Interviewer: This site on HtxG, a putative C-P lyase subunit from Stutzerimonas stutzeri, mixes oily side chains with charged ones. How does a nanobody cover the former without stranding the latter away from water?

The target sequence: MMNETGMAAAPAEAAWRIWQAPRQQTAFRQLMTAFSYPGRVVPLADGAESALLLVLTTLVDSACALADPLHALSSDDLRRLGVRSASVEAAEFVLADGNRLLEATPRLGSLENPEQGATVVMRVSRFGEGPHLRLTGPGIQHEQVLQVSGIDPGWWKQRSEWNAHFPLGVDLILVSGHEVAVLPRTTHINLKGAH

The starting nanobody: QVQLQESGGGLVQAGGSLRLSCTTSGFLRKGLPTSWFRQAPGEEREFVGEINEAFNAIRYADSVKGRFTISRDNAKNTFYLQMNSLKTEDTAVYYCARRFGLHMDPGPEYFAPWGQGTQVTVSS

Structure prediction before any mutation:
Amino acid sequence: MMNETGMAAAPAEAAWRIWQAPRQQTAFRQLMTAFSYPGRVVPLADGAESALLLVLTTLVDSACALADPLHALSSDDLRRLGVRSASVEAAEFVLADGNRLLEATPRLGSLENPEQGATVVMRVSRFGEGPHLRLTGPGIQHEQVLQVSGIDPGWWKQRSEWNAHFPLGVDLILVSGHEVAVLPRTTHINLKGAH
Amino acid sequence: QVQLQESGGGLVQAGGSLRLSCTTSGFLRKGLPTSWFRQAPGEEREFVGEINEAFNAIRYADSVKGRFTISRDNAKNTFYLQMNSLKTEDTAVYYCARRFGLHMDPGPEYFAPWGQGTQVTVSS
């Protein structure tokens, strides 16, 4: 992928771009789009960039607490993020893997402060493979279909329980390769007809 | 905990001006928009305008375009609503609020926390 001059960036320079504000501003606009149009698969990262890490460098800062129970991040990346480490129950951001259910409940927020609900960033196997999720809710005209593999079906039961009492709940960012798709707490997932 | 506090309300004659302030304190999640709403007696809260930090952009409800201006002073953690050419219809309690997700929906149900509000009264 091209840098701002239209030329391919050197590998070391491309690896550092996700830590720089201009790259993060671009990623932020893509993430806002993904949140506003749930279930749409959005290309986020390119080249040597990690989409998982780019989500974090874009949305997380030193005031945030992060839970990484499966050790998805290196020690160096955690230090560069500058976040506090926390349990799943206490963190603003929770890293997860679709193949493993969380064993604790993330923060759901409160009626007075629903903004304190966690954002779960979940690695999945592939978009365009696996079951079809039928989505409705804000940002979806009729129905949006998201095909994604690498998610234990128990996640949908957990998510439904977490999001049962709007405005409480969690937002879910799915990450695979260079792509993301978002399932905000307002999105209804109909599992009938899933393959 | 995030706290929002509005100030600057008062009584003003039609055609006059007021500047409202919204001061924020506590932890603020990066990039979430901050908005102004108003509520007249017996009415629901109405979107007035917002600053979207992600796009460095400001938008306004049609009813106030050209008369109201939103600005920001990052050093003071303060947002402003400059209200010019005030009309009696602008009489309301004015609130600032933060959107609690990256959604673009302007409905008040998508906003928390809220300030306590500041009264603006425009007399004829």

Designer: We can follow that swap by swap, comparing each step with the incumbent, the best design so far. All structures and binding outcomes here are computed, not measured. Numbering runs sequentially along each chain, without an antibody scheme.

Interviewer: Could threonine in place of Lys30 in CDR1, with tyrosine in place of His103 in CDR3, boost binding?

Designer: No, predicted binding stays level, so we keep the starting design. Lys30 hydrogen-bonds to the backbone of target Thr57 and Thr58. The variant cannot be placed reliably, leaving the tie unexplained.

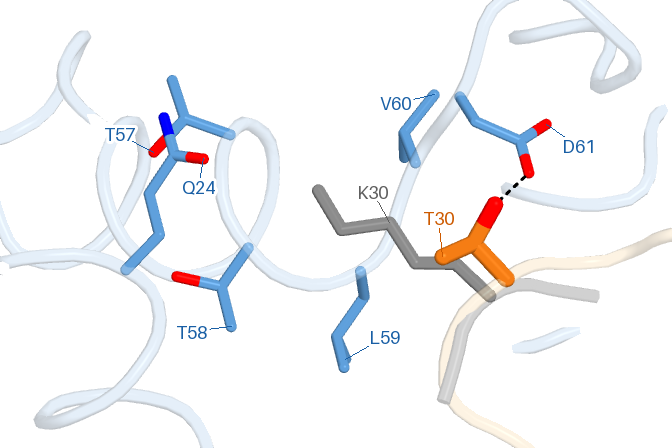
Threonine (orange) in place of Lys30 (gray), with target residues including Thr57 and Thr58 in blue. Only one of the repeated predictions is pictured each time, with dashes for its possible hydrogen bonds; some don't hold up in repeat predictions, and the text doesn't count them.

Interviewer: Is arginine in place of Lys30 tolerated, alongside valine in place of Ala57 in CDR2?

Designer: Yes, and predicted affinity improves greatly, making this the incumbent. Arginine trades lysine's bonds for one to the target's Val60 backbone and rests against Asp61. Valine reaches target Phe28, where alanine has no stable contact. Either swap could be responsible.

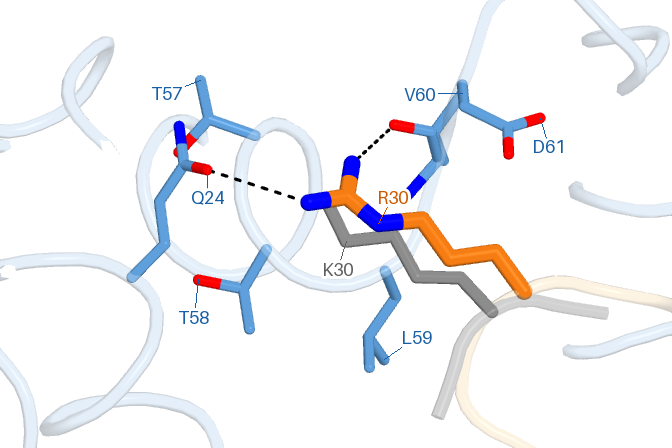
Arginine in place of Lys30, near target Thr58, Val60 and Asp61.

Interviewer: I'm considering ordering serine in place of Phe100 with lysine in place of Ala112, both in CDR3. Better or worse?

Designer: Far worse, by prediction. Phe100 nestles among target Pro114, Glu115, Phe166, Pro167 and Arg185, and Ala112 meets Pro114. The variant's position is uncertain, but serine probably cannot fill the ring's space.

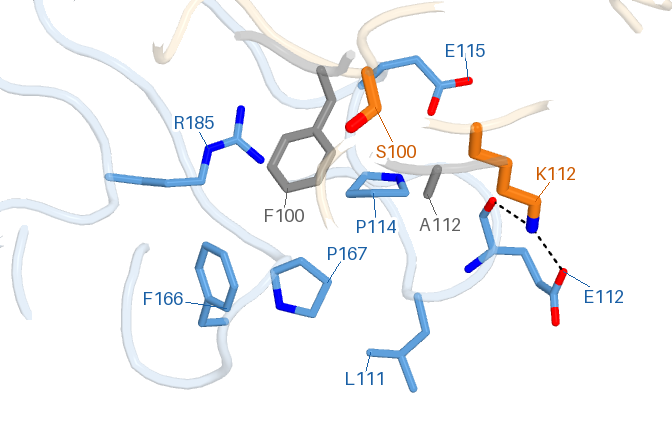
Serine in place of Phe100 and lysine in place of Ala112, near target Pro114 and Phe166.

Interviewer: Quick check on serine in place of both Val57 and His103: gain, loss or wash?

Designer: A large predicted loss, with no dependable pose. Val57 covers target Phe28 and His103 covers target Phe35, so small polar replacements may expose both rings.

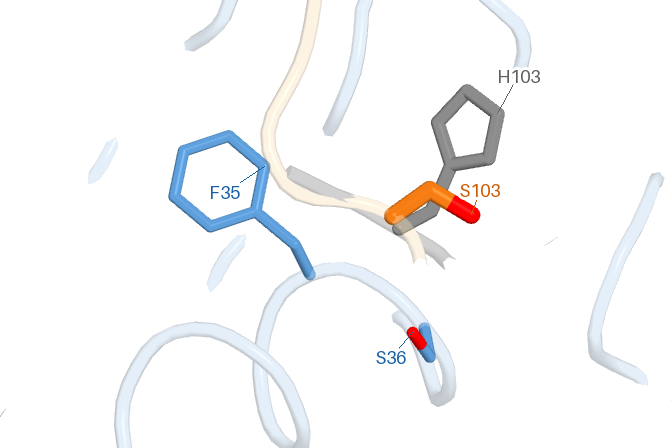
Serine in place of His103, near target Phe35 and Ser36.

Interviewer: Could lysine back in place of Arg30 boost binding?

Designer: No, predicted binding falls. Lysine keeps contact with target Asp61 but bonds to the backbone of Thr57 and Thr58 instead of Val60. This isolates a benefit from arginine, whose broad tip perhaps fits better.

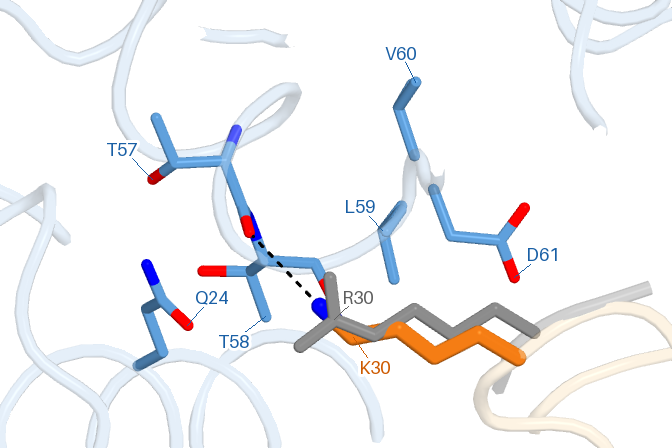
Lysine in place of Arg30, near target Thr57, Thr58 and Asp61.

Interviewer: Are histidine in place of CDR1's Leu32 and serine in place of Val57 tolerated?

Designer: No, modelled affinity drops sharply. Histidine only grazes target Glu115, which leucine lies against, and serine loses target Phe28. Both steps containing Ser57 fare badly, though neither isolates it.

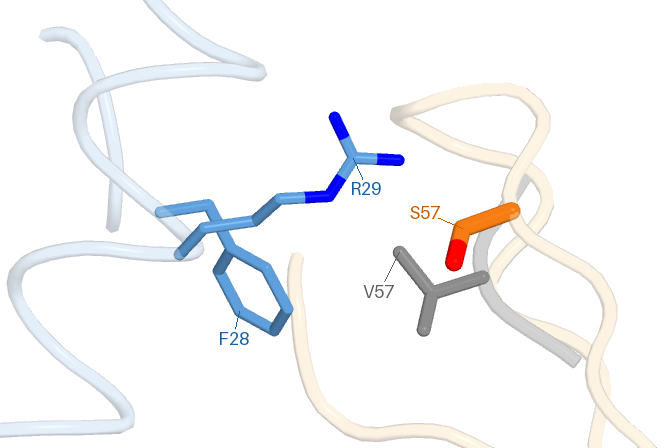
Serine in place of Val57, near target Phe28 and Arg29.

Interviewer: Would I do better or worse ordering glutamine in place of Arg30 with lysine in place of Ala112?

Designer: Neither; predicted binding is similar, and the incumbent stays. Glutamine loses the bond to target Val60 but holds Asp61. Lysine keeps target Pro114 and adds Glu112 and the Leu111 backbone. The effects might cancel, but lysine's fit suggests that removing Phe100 drives the earlier loss.

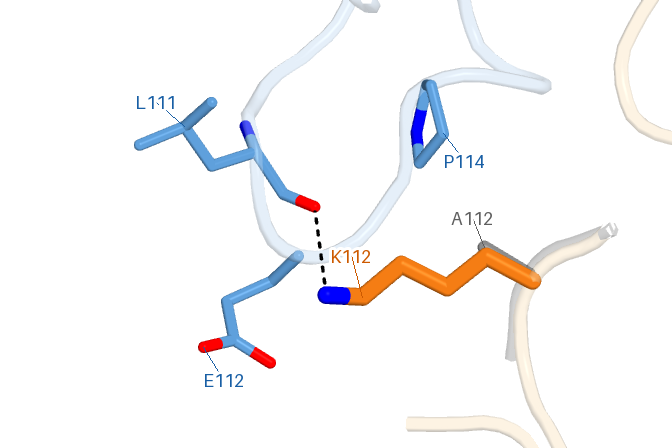
Lysine in place of Ala112, near target Leu111, Glu112 and Pro114.

Interviewer: Aspartate in place of CDR3's Pro113: gain, loss or wash?

Designer: A heavy computed loss, without a trustworthy pose. Proline merely brushes target Glu112, Asn113 and Glu115. Aspartate may repel those glutamates, or the loop may need proline's rigidity.

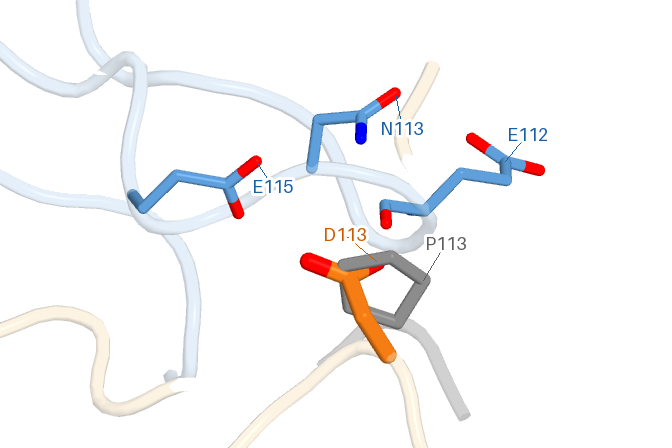
Aspartate in place of Pro113, near target Glu112, Asn113 and Glu115.

Interviewer: Could serine in place of His103, alone, strengthen binding?

Designer: No, it is predicted to weaken it. Histidine leans on target Phe35, whereas serine only skims Met32, Phe35 and Ser36, presumably covering less surface.

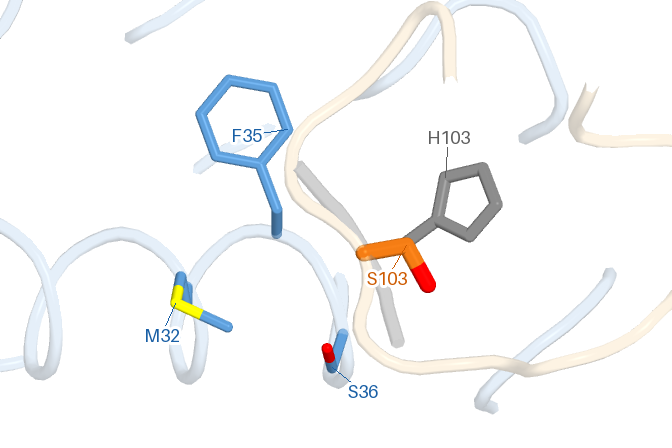
Serine in place of His103, near target Met32, Phe35 and Ser36.

Interviewer: Is leucine in place of CDR1's Gly31 tolerated?

Designer: Yes, and predicted affinity even improves, so it joins the incumbent. Glycine hardly reaches target Phe28, while leucine settles against target Phe35 and Leu59, probably filling a hydrophobic gap.

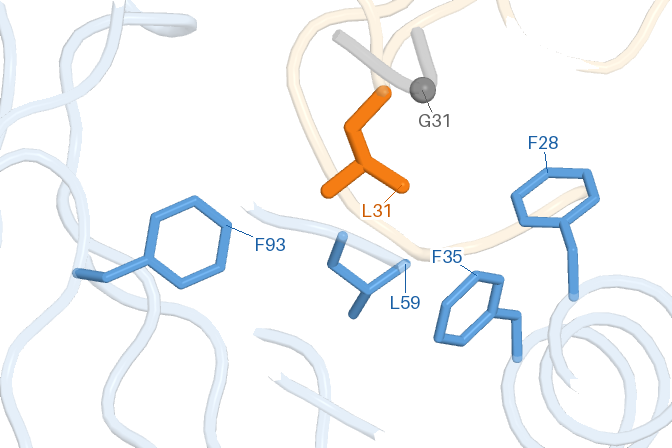
Leucine in place of Gly31, near target Phe28, Phe35 and Leu59.

Interviewer: Suppose I order phenylalanine in place of CDR2's Arg59. Better or worse?

Designer: Worse; modelled binding drops. The ring presses on target Met32, which arginine scarcely meets, but binder Val57 loses that contact and binder Arg29 loses hydrogen bonds to target Gly117 and Thr119. Those costs may outweigh the new packing.

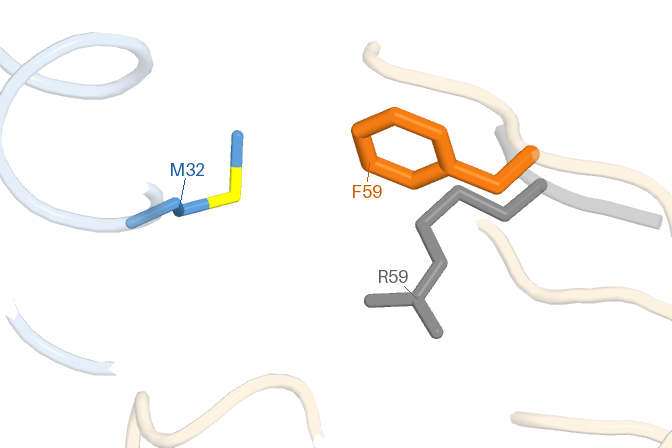
Phenylalanine in place of Arg59, near target Met32.

Interviewer: Tyrosine in place of CDR2's Asn52, plus serine in place of His103: gain, loss or wash?

Designer: A large predicted gain, and both carry forward. Tyrosine keeps asparagine's contact with target Phe28 and adds Met32, both good partners for a ring. Histidine by now rests on target Pro184, which serine only brushes. Since serine alone hurts an earlier incumbent, tyrosine is the likelier contributor, though it isn't isolated.

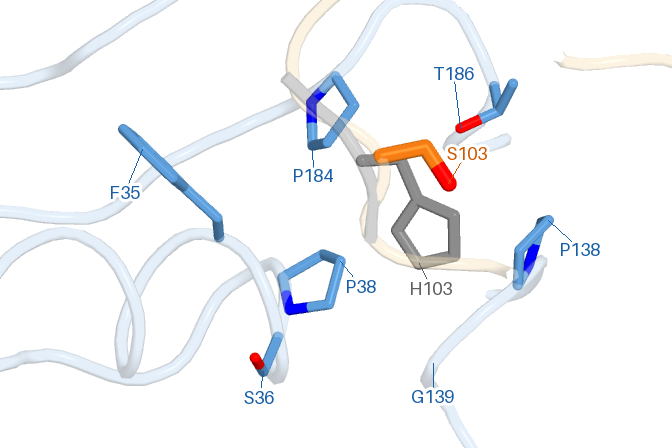
Serine in place of His103, near target Pro138, Pro184 and Thr186.

Interviewer: Could asparagine in place of CDR1's Phe27 boost binding?

Designer: No, binding is expected to stay level, and Phe27 remains. Asparagine gives up the ring's contact with target Ala63, which apparently matters little.

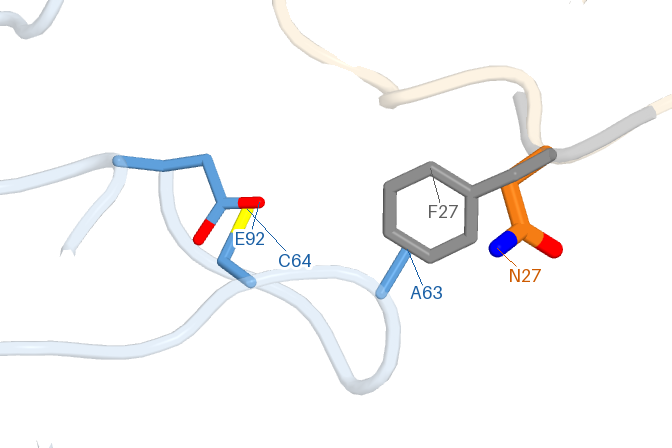
Asparagine in place of Phe27, near target Ala63, Cys64 and Glu92.

Interviewer: Is isoleucine in place of Ser103 tolerated?

Designer: No, predicted affinity declines. Isoleucine engages target Pro138 and Pro184 more closely than serine, but binder Leu102 loses Pro184 and binder Leu31 loses target Phe35. The branched side chain may displace more useful contacts.

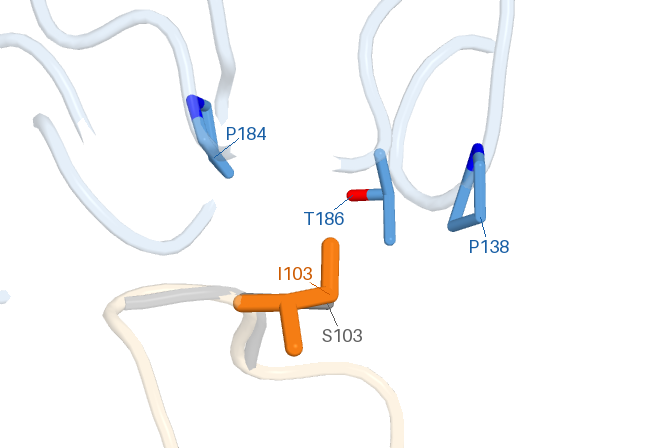
Isoleucine in place of Ser103, near target Pro138 and Pro184.

Interviewer: What about ordering isoleucine in place of Leu31 with phenylalanine in place of CDR3's Met104?

Designer: Predicted binding is worse. Residue 31 keeps target Leu59 but trades Phe35 for Phe93; residue 104 keeps target Ser36 but trades Phe35 for Met32. Uncovering Phe35 is a plausible shared cause.

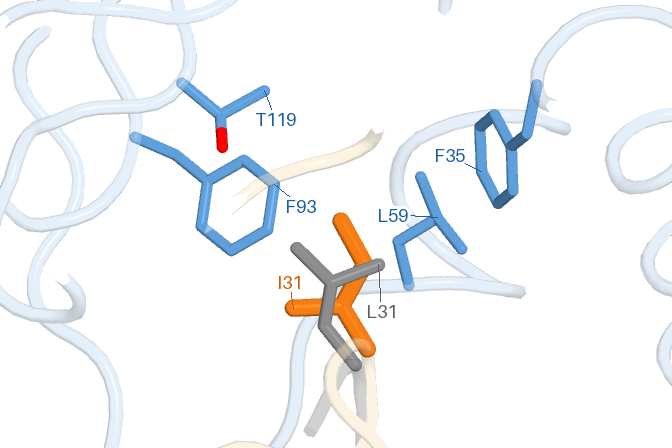
Isoleucine in place of Leu31, near target Phe35, Leu59 and Phe93.

Interviewer: Isoleucine in place of CDR2's Phe55, and lysine in place of CDR3's Leu102: gain, loss or wash?

Designer: A steep predicted loss, with no reliable placement. Phe55 lies against target Gln25, Phe28 and Thr58, and Leu102 among target Phe35, Asp171, Ile173, Val182 and Pro184. Despite the aspartate, that mostly oily pocket may penalize a charge, and losing the ring could also hurt.

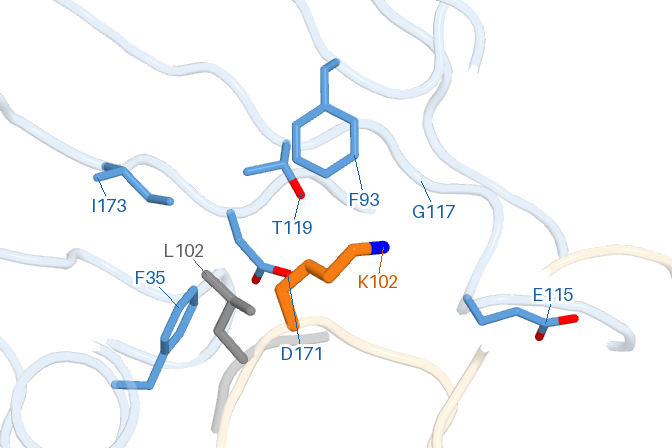
Lysine in place of Leu102, near target Phe35, Asp171 and Ile173.

Interviewer: Could arginine in place of Leu32, with glutamine in place of Phe55, boost binding?

Designer: No, computed binding is much weaker, and the nanobody sits differently. Where leucine meets target Glu115, arginine forms salt bridges with target Asp61 and Glu92, while glutamine keeps none of Phe55's contacts. The charge pairs seemingly cannot replace the lost packing.

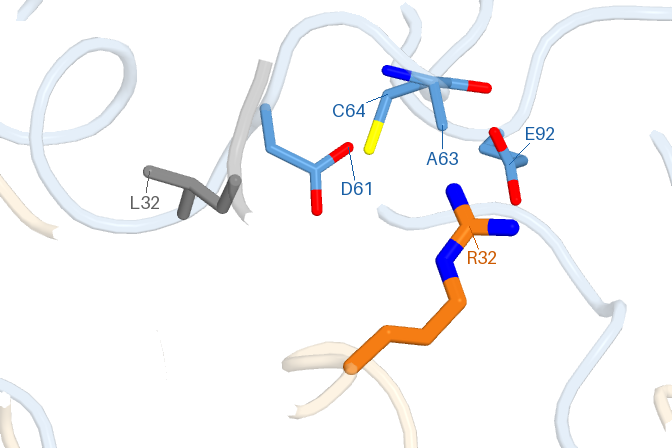
Arginine in place of Leu32, with the old binder laid onto the new pose, near target Asp61 and Glu92.

Interviewer: Are isoleucine in place of Leu102 and leucine in place of Met104 tolerated?

Designer: Yes, with predicted affinity about unchanged, so the incumbent stays. Isoleucine retains the pocket contacts except target Ile173, and leucine keeps target Phe35 and Ser36 while adding Met32. Similar hydrophobic bulk seems sufficient.

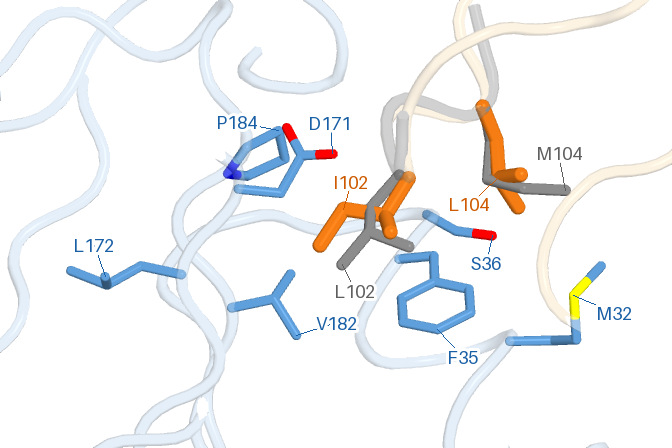
Isoleucine in place of Leu102 and leucine in place of Met104, near target Met32, Phe35 and Val182.

Interviewer: Which design comes out best overall?

Designer: The one carrying Arg30, Leu31, Tyr52, Val57 and Ser103, predicted to bind far better than the start, with a confidently modelled interface.

Its sequence: QVQLQESGGGLVQAGGSLRLSCTTSGFLRRLLPTSWFRQAPGEEREFVGEIYEAFNVIRYADSVKGRFTISRDNAKNTFYLQMNSLKTEDTAVYYCARRFGLSMDPGPEYFAPWGQGTQVTVSS

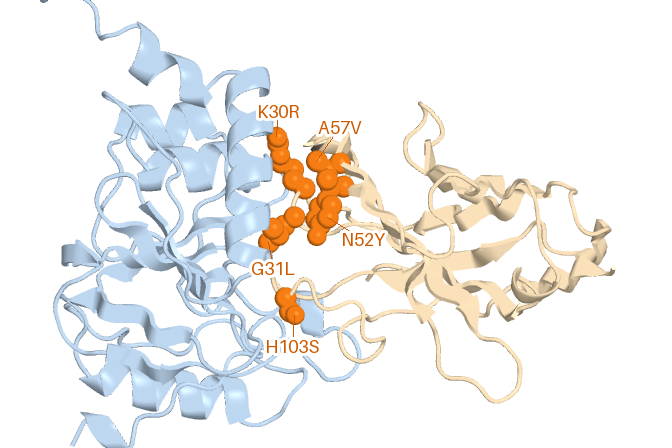
The final complex, with the target pale blue, the binder pale orange and side chains differing from the start as orange spheres.

Interviewer: So what does this target want from a binder?

Designer: The predictions favor hydrophobic cover over the target's helical Phe28, Met32 and Phe35. On the binder, that means aromatics at 52 and 55, valine at 57, leucine at 31, and medium-sized nonpolar side chains at 102 and 104. They also favor keeping binder Phe100 and Leu32 against the target's Glu115 region, although many of these preferences rest on paired swaps. Arginine beats lysine at binder position 30, serine beats isoleucine at 103, and position 27 looks permissive.

They argue against aspartate at binder position 113, polar replacements for the central hydrophobic residues, and swaps at 59 or 103 that gain a local contact at the expense of others.